# Tuning a nanobody against a cupin mannose-6-phosphate isomerase

The target is a cupin-superfamily mannose-6-phosphate isomerase from Bacillota: MYYNPYPCPHWGNPPLFPPDYWRPPLIDLKDYGADPFVVNIEEATLQNPNFRTALWTGKHLQLTLMSIEIGDDIGLEVHPDVDQFLRIEQGQGIVLMGDNKNNLYFQRRVSDNYAIFVPAGIWHNVINTGCTPLKLYSIYAPPEHPHGTIHRTKADAEKAKERKSY

The starting binder is a 121-residue nanobody: EVQLVESGGGLVQPGGSLTLSCAASGFTVSSYLMAWYRQAPGKKRELVAGITIDGETFYMDSVKGRFTISRDNAKNSVYLQMNSLRAEDTAVYYCARWGAPDPDGTASKHWGQGTLVTVSS

In silico complex, binder last:
């Protein structure tokens, strides 16, 4: 067993234990891109009530927060020129991927701390199979949604998608 | 042409059992995630159970331990065995195939016509 008697230096004495009633401050969930930005991504993701909230949109990368209702899904879609990363912060689901909408050959269970990588051109969906809202964040490279996008519901996201396809 | 035809619904007493069937045509059930959904009057259609390509099953908490989804590849069919039925299980039950059958942007699933299950004393 390796023991390190000299942990990282501390400039001041942190509390030994946080108070039991302590709660993290609410994060103002808006698009902070493309300015330099630092956030506790787990806290931001768990606090997000919307189906989709763009948190940071830059030239080459976009991060969105998502919340998927129990028994619902993100929606079957494909991004021809965008790689997408998703990270589950809380909940349980199944990810579906395939080379066309009729052949979703890749199917895997996901839960807290799972990473999902969706290559450009791959059809995909994520289904919430758990008993809580599925909380995740997604990174698009390059950006997929307009700066500052908020979709309060899945229906709002579907309306935005219909406008884009015209 | 993709079709899903549910059958086996009916009237059953609380605590009773019922088996729903979903006959598929125009595609192979083992090539898709297949699921059962239900819709009670005035409620949204909700996920009940599913079976993956690899045969792994999953269930919503409300039916876990009482319902069993299964697949018969030779008959190209999916089943839902419902045991210990309760009044709250009363709904129209729909078989669904995950993966759009057509290119419209609103469909992530193909639905059957549904079969009514009524649980009452």
């Amino acid at each position: 067993m390796y023991y390190n008697p000299y942990p990282c230096p501390h400039w001041g004495n942190p509390p030994l234990f946080p108070p039991d009633y302590w709660r993290p401050p609410l994060i103002d969930l808006k698009d902070y891109g493309a300015d330099p930005f630092v956030v506790n991504i787990e806290e931001a993701t768990l606090q997000n009530p919307n189906f989709r909230t763009a948190l940071w949109t830059g030239k080459h990368l976009q991060l969105t927060l998502m919340s998927i209702e129990i028994g619902d899904d993100i929606g079957l879609e494909v991004h021809p020129d965008v790689d997408q990363f998703l990270r589950i912060e809380q909940g349980q689901g199944i990810v579906l991927m395939g080379d066309n909408k009729n052949n979703l050959y890749f199917q895997r269970r996901v839960s807290d701390n799972y990473a999902i990588f969706v290559p450009a051109g791959i059809w995909h969906n994520v289904i919430n199979t758990g008993c809580t809202p599925l909380k995740l964040y997604s990174i698009y490279a390059p950006p997929e949604h307009p700066h500052g996008t908020i979709h309060r519901t899945k229906a709002d996201a579907e309306k935005a998608k219909e406008r884009k396809s015209y | 042409e993709v079709q899903l035809v549910e059958s086996g619904g009916g009237l059953v007493q609380p605590g009773g059992s019922l088996t729903l069937s979903c006959a598929a045509s125009g595609f192979t059930v083992s090539s898709y995630l297949m699921a059962w959904y239900r819709q009670a009057p005035g409620k949204k259609r909700e996920l009940v159970a599913g079976i993956t390509i690899d045969g792994e099953t999953f269930y919503m908490d409300s039916v876990k331990g009482r319902f069993t989804i299964s697949r018969d590849n030779a008959k190209n069919s999916v089943y839902l065995q419902m045991n210990s039925l309760r009044a709250e299980d009363t709904a129209v039950y729909y078989c669904a195939r995950w993966g759009a059958p057509d290119p419209d942007g609103t469909a992530s699933k193909h639905w059957g016509q549904g079969t009514l299950v009524t649980v009452s004393s």

The site spans the target's strand residues I94, L96, Q107, R109 and I127 and nearby loops. The binder's F58 and W98 cover its hydrophobic part, while binder residues K44, E56 and K109 form salt bridges with target residues E69, R109 and D73, respectively. Numbering is sequential along each chain and follows no antibody scheme. All structures and binding effects are computed estimates that await experimental testing.

## Trial 1: Position 108

Mutating S to F at position 108 would probably weaken binding. This CDR3 serine grazes the target's D73, L76 and N125. The variant cannot be placed reliably on the target, perhaps because the ring lacks room.

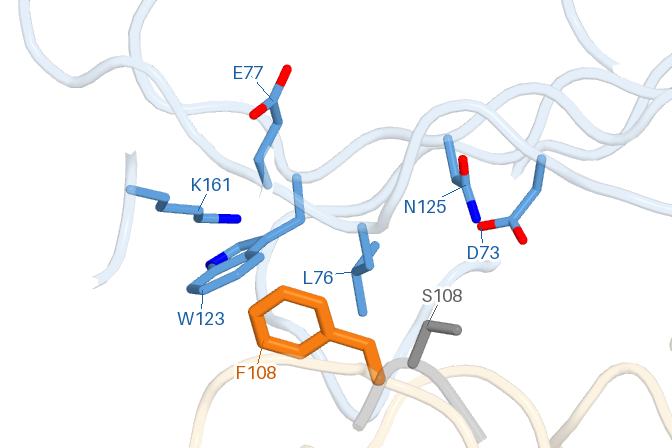
S to F at position 108 near target D73, L76 and N125, with the old side chain gray, the new one orange and target residues blue. In every panel, a dashed line is a polar contact in that particular model; a bond that most other predictions lack is treated as absent in the text.

## Trial 2: Position 53

With I to R at position 53, the binder is predicted to bind far more loosely. The CDR2 isoleucine rests against target Y105 and Q107, and its backbone hydrogen bonds to Q107. Arginine yields no dependable complex, suggesting that a long, charged chain cannot reproduce this fit.

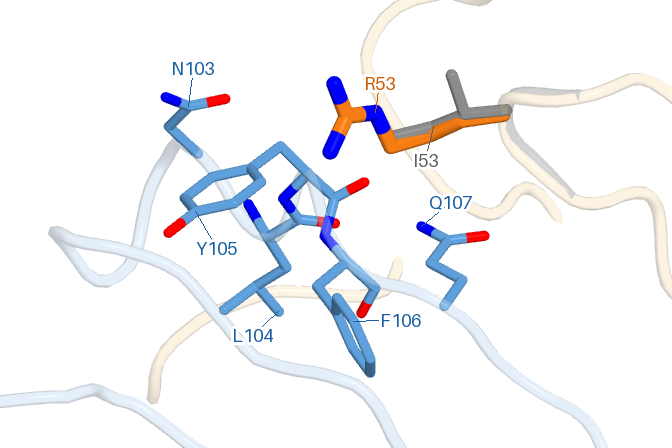
I to R at position 53, overlaid on the earlier pose beside target Y105 and Q107.

## Trial 3: Positions 56 and 103

E to H at position 56 and P to W at position 103 together produce much weaker predicted binding. Histidine removes the charge that pairs CDR2 with target R109, and tryptophan adds bulk where CDR3 skims target K101. Either could explain why no clear binding mode emerges.

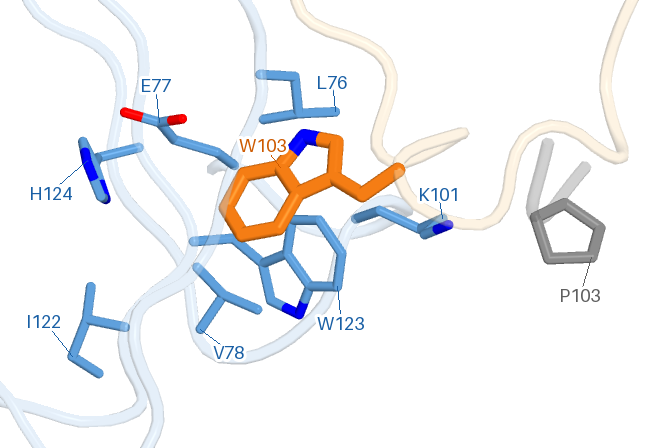
P to W at position 103, overlaid on the earlier pose near target K101 and W123.

## Trial 4: Position 32

For Y to R at position 32, the computed verdict is a large loss. The CDR1 tyrosine lies against target N102 and hydrogen bonds to its backbone. Arginine leaves the placement uncertain, possibly because its flexible chain substitutes poorly for a rigid ring.

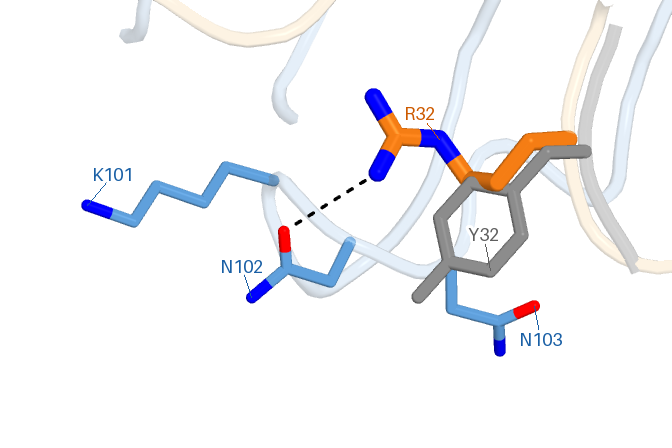
Y to R at position 32 beside target K101, N102 and N103.

## Trial 5: Position 100

S in place of A at position 100 improves predicted binding. Alanine sits against target K101, whereas serine only brushes K101 and N102. Elsewhere in CDR3, the backbone of D102 gains a hydrogen bond to target K101, and K109 loses its salt bridge with target D73. The benefit may therefore come from the loop resettling. This variant becomes the working design.

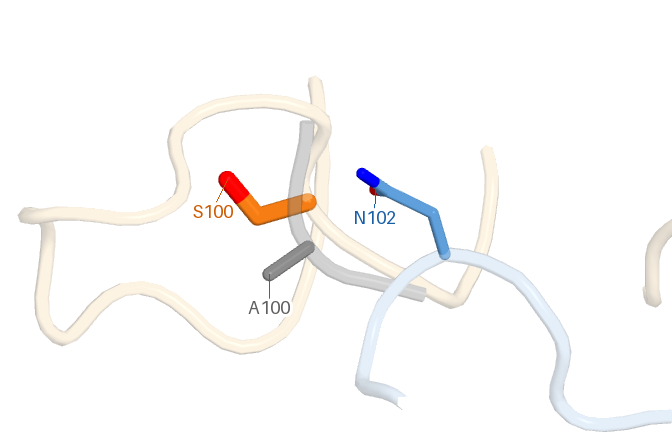
A to S at position 100 near target N102, with the old binder overlaid on the new pose.

## Trial 6: Positions 57 and 97

The variant with T to F at position 57 and R to D at position 97 is predicted to bind far worse than the working design. The binder's T57 backbone hydrogen bonds to target R109, and its R97 to target N102. No trustworthy complex results, and the effects of added bulk and reversed charge cannot be separated.

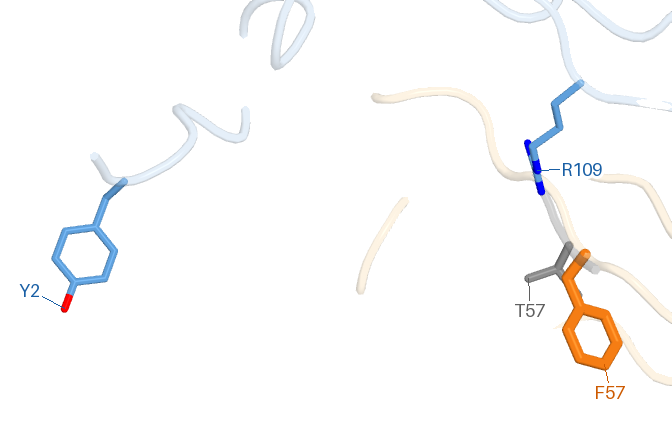
T to F at position 57 near target Y2 and R109.

## Trial 7: Position 58

Mutating F to Y at position 58 would probably compromise binding severely. This CDR2 ring presses on target I94 and T129. Tyrosine adds only a hydroxyl yet finds no convincing placement, perhaps because that group would be buried without a partner.

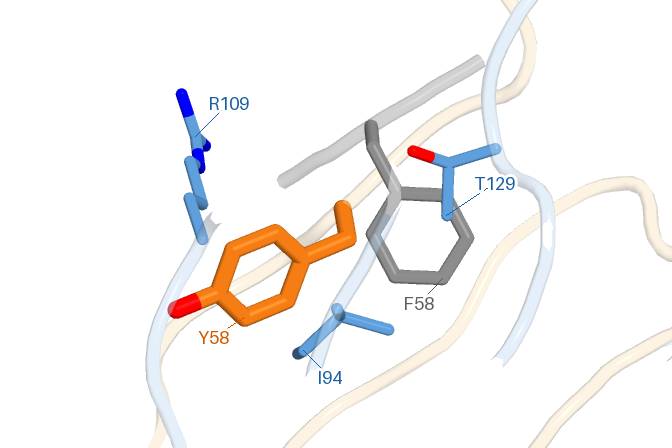
F to Y at position 58 beside target I94, R109 and T129.

## Trial 8: Position 58

With F to V at position 58, the binder is expected to hold far more loosely. Its placement is again unresolved. Valine is nonpolar but probably too short to span target I94 and T129, so size appears to matter along with polarity.

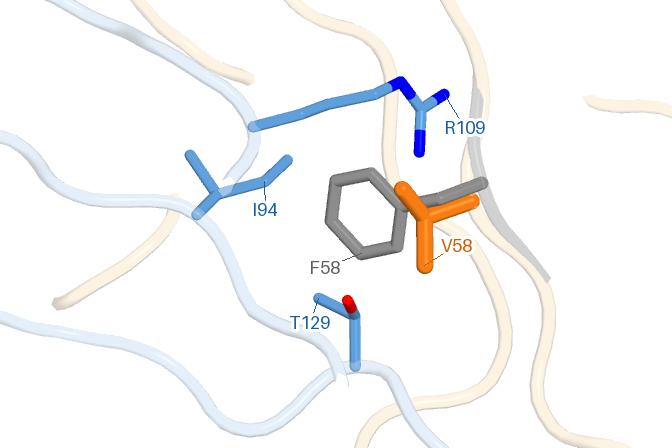
F to V at position 58, overlaid on the earlier pose beside target I94 and T129.

## Trial 9: Position 53

I to L at position 53 produces much weaker predicted binding, with no reliable complex. Leucine matches isoleucine in size and hydrophobicity but branches farther from the backbone. Together with the arginine result, this suggests that the fit against target Y105 and Q107 depends on shape.

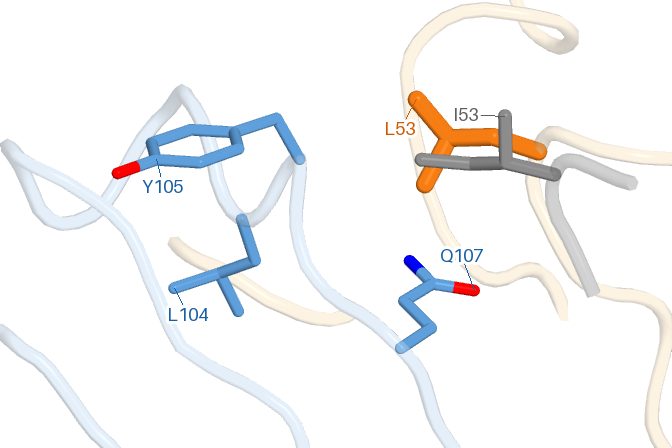
I to L at position 53 beside target L104, Y105 and Q107.

## Trial 10: Positions 57 and 100

For T to S at position 57 with S to I at position 100, the computed verdict is a heavy loss. Serine could in principle keep the backbone bond to target R109, while isoleucine may crowd target K101 and N102. With the binding mode unclear, neither mutation can be singled out.

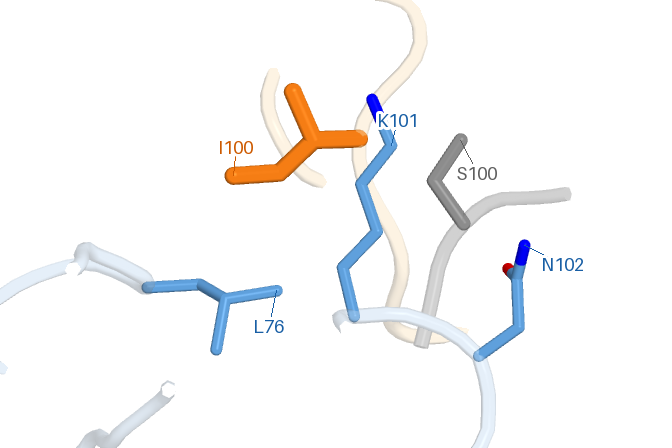
S to I at position 100 near target L76, K101 and N102.

## Trial 11: Positions 33 and 108

Combining L to P at position 33 with S to F at position 108 greatly weakens predicted binding. In the working design, L33 contacts target L96 and Q107, and the binder's S108 meets target L76. The variant has no settled placement. Proline may distort CDR1, but the phenylalanine was already unfavorable alone, so both could contribute.

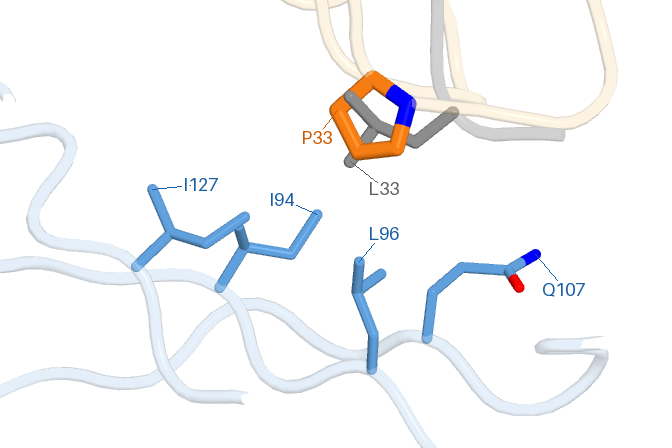
L to P at position 33 near target I94, L96 and Q107.

## Trial 12: Positions 57 and 99

The variant with T to L at position 57 and G to F at position 99 is predicted to bind far worse. Both mutations add bulk, one at the backbone bond to target R109 and one where CDR3 passes target K101, N102 and L104. The modelled complex is too uncertain to reveal the cause.

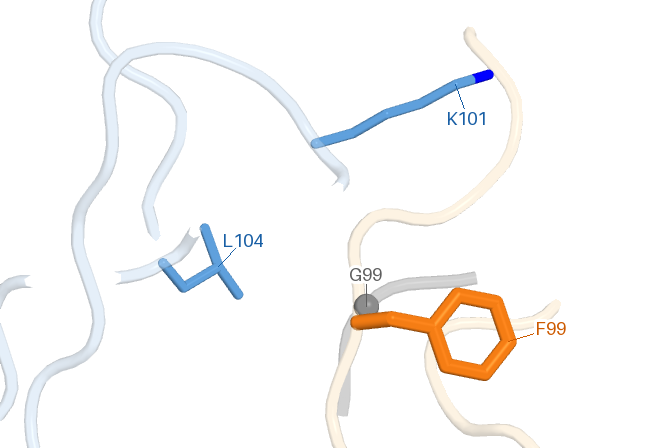
G to F at position 99 near target K101 and L104.

## Trial 13: Position 99

Mutating G to D at position 99 would probably impair binding greatly. Glycine lightly touches target K101, N102 and L104, and aspartate gives no dependable arrangement. The loop may need glycine's flexibility or lack space for a charged side chain.

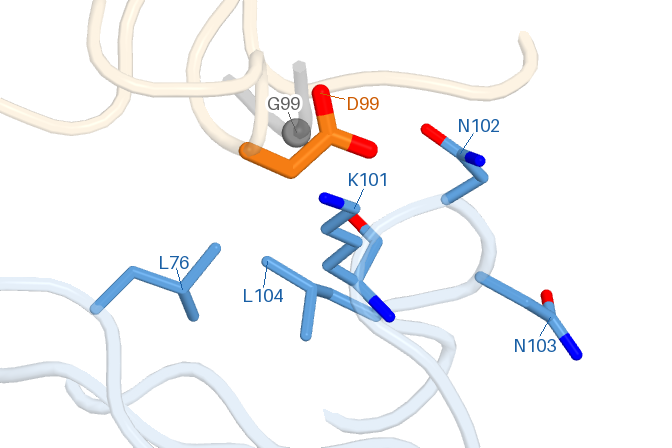
G to D at position 99 near target K101, N102 and L104.

## Trial 14: Position 52

With T to L at position 52, the binder is predicted to bind far more tightly. The CDR2 threonine scarcely reaches target I94 and Q107, whereas leucine nestles against both. Fuller nonpolar coverage plausibly outweighs the loss of packing between binder Y32 and target N102. L52 joins S100 in the working design.

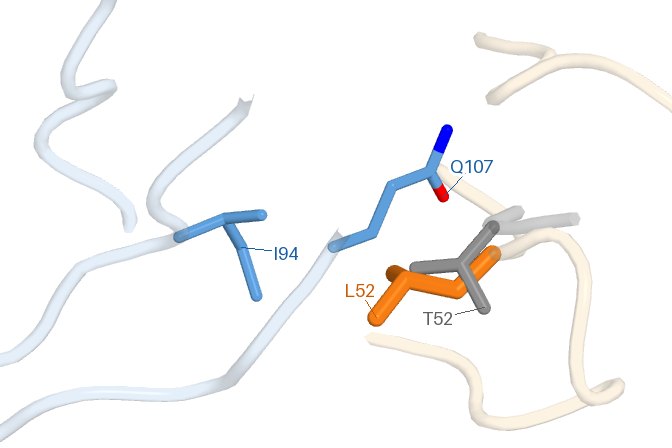
T to L at position 52 beside target I94 and Q107.

## Trial 15: Positions 56 and 98

E to D at position 56 and W to Y at position 98 together produce tighter predicted binding. Aspartate keeps the salt bridge with target R109. Tyrosine retains tryptophan's contacts with target L96 and I127 but gives up D73.

The binder's S108 gains a hydrogen bond to the backbone of target L76, and its K109 regains the salt bridge with target D73, though close to the target's like-charged K154. The smaller ring may let CDR3 settle, but neither mutation is tested alone. Both are carried forward.

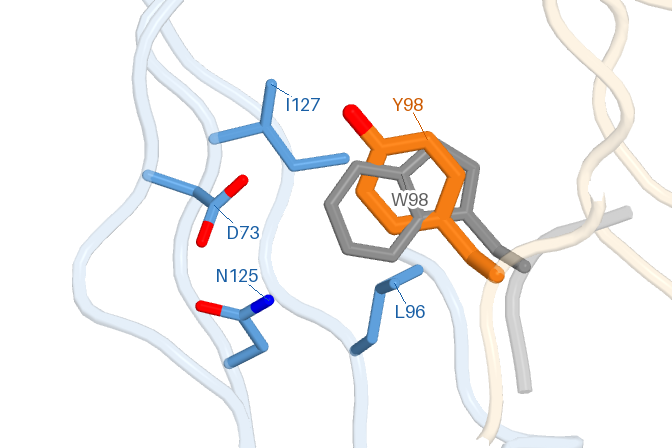
W to Y at position 98 beside target D73, L96 and I127.

## Trial 16: Position 107

The variant with A to M at position 107 is predicted to bind about as well as the working design. Both side chains merely graze target L76, so the extra length apparently adds little. Alanine stays.

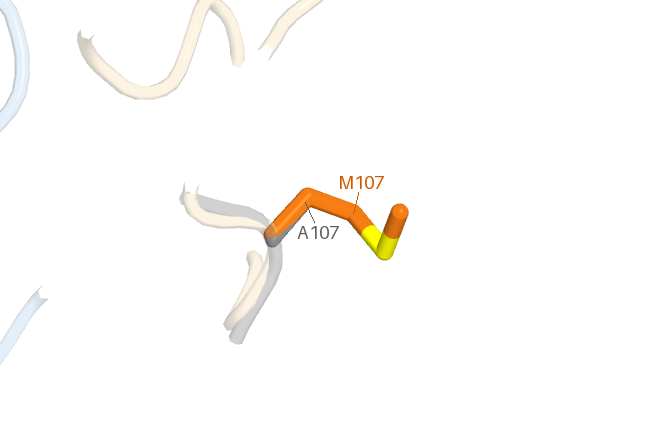
A to M at position 107, with no target residue close enough to be drawn.

## Trial 17: Position 52

Mutating L to F at position 52 would probably weaken binding. Phenylalanine still meets target I94 and Q107 and also reaches R109, so the contacts alone do not explain the loss. The rigid ring may fit less comfortably than leucine, which is retained.

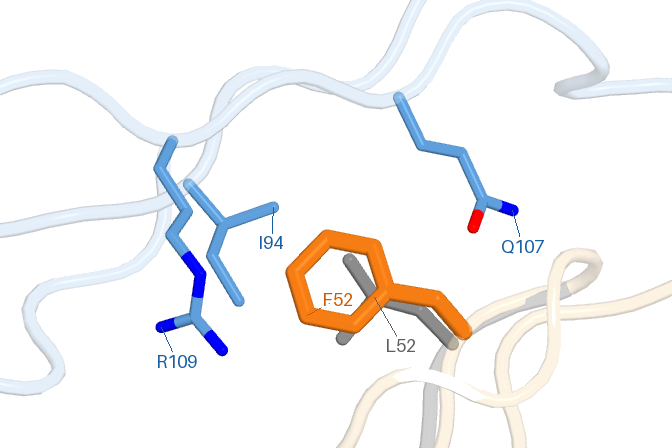
L to F at position 52 beside target I94, Q107 and R109.

## What the target wants

The best design comes from trial 15: EVQLVESGGGLVQPGGSLTLSCAASGFTVSSYLMAWYRQAPGKKRELVAGILIDGDTFYMDSVKGRFTISRDNAKNSVYLQMNSLRAEDTAVYYCARYGSPDPDGTASKHWGQGTLVTVSS

It carries L52, D56, Y98 and S100, has a confidently modelled interface and is predicted to bind far better than the start.

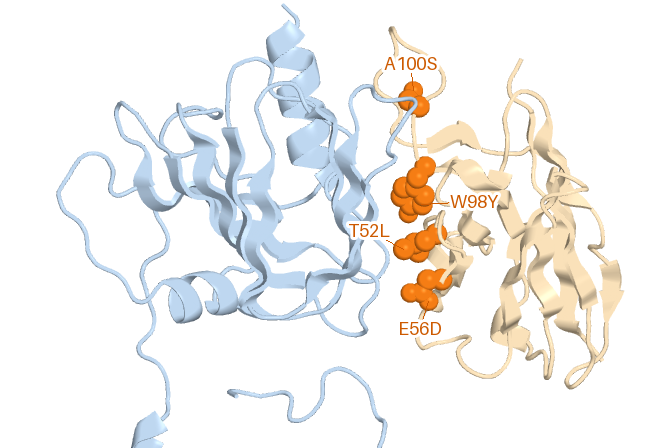
The final complex, with the target pale blue, the binder pale orange and side chains that differ from the start as orange spheres.

The predictions favor closely fitted nonpolar side chains in CDR2: leucine at 52, isoleucine at 53 and phenylalanine at 58, together covering target I94, Y105, Q107 and T129. Around them, the favored binder has an acid at 56 facing target R109, an aromatic ring at 98 over target L96 and I127, and tyrosine at 32 bonding to the backbone of target N102. Beside the target's K101 loop, small binder residues fare best: glycine at 99 and serine at 100.

The predictions argue against arginine at binder positions 32 and 53, aspartate at 99, and phenylalanine at 52 or 108. Even conservative mutations, such as leucine at 53 or tyrosine at 58, are expected to cost a great deal.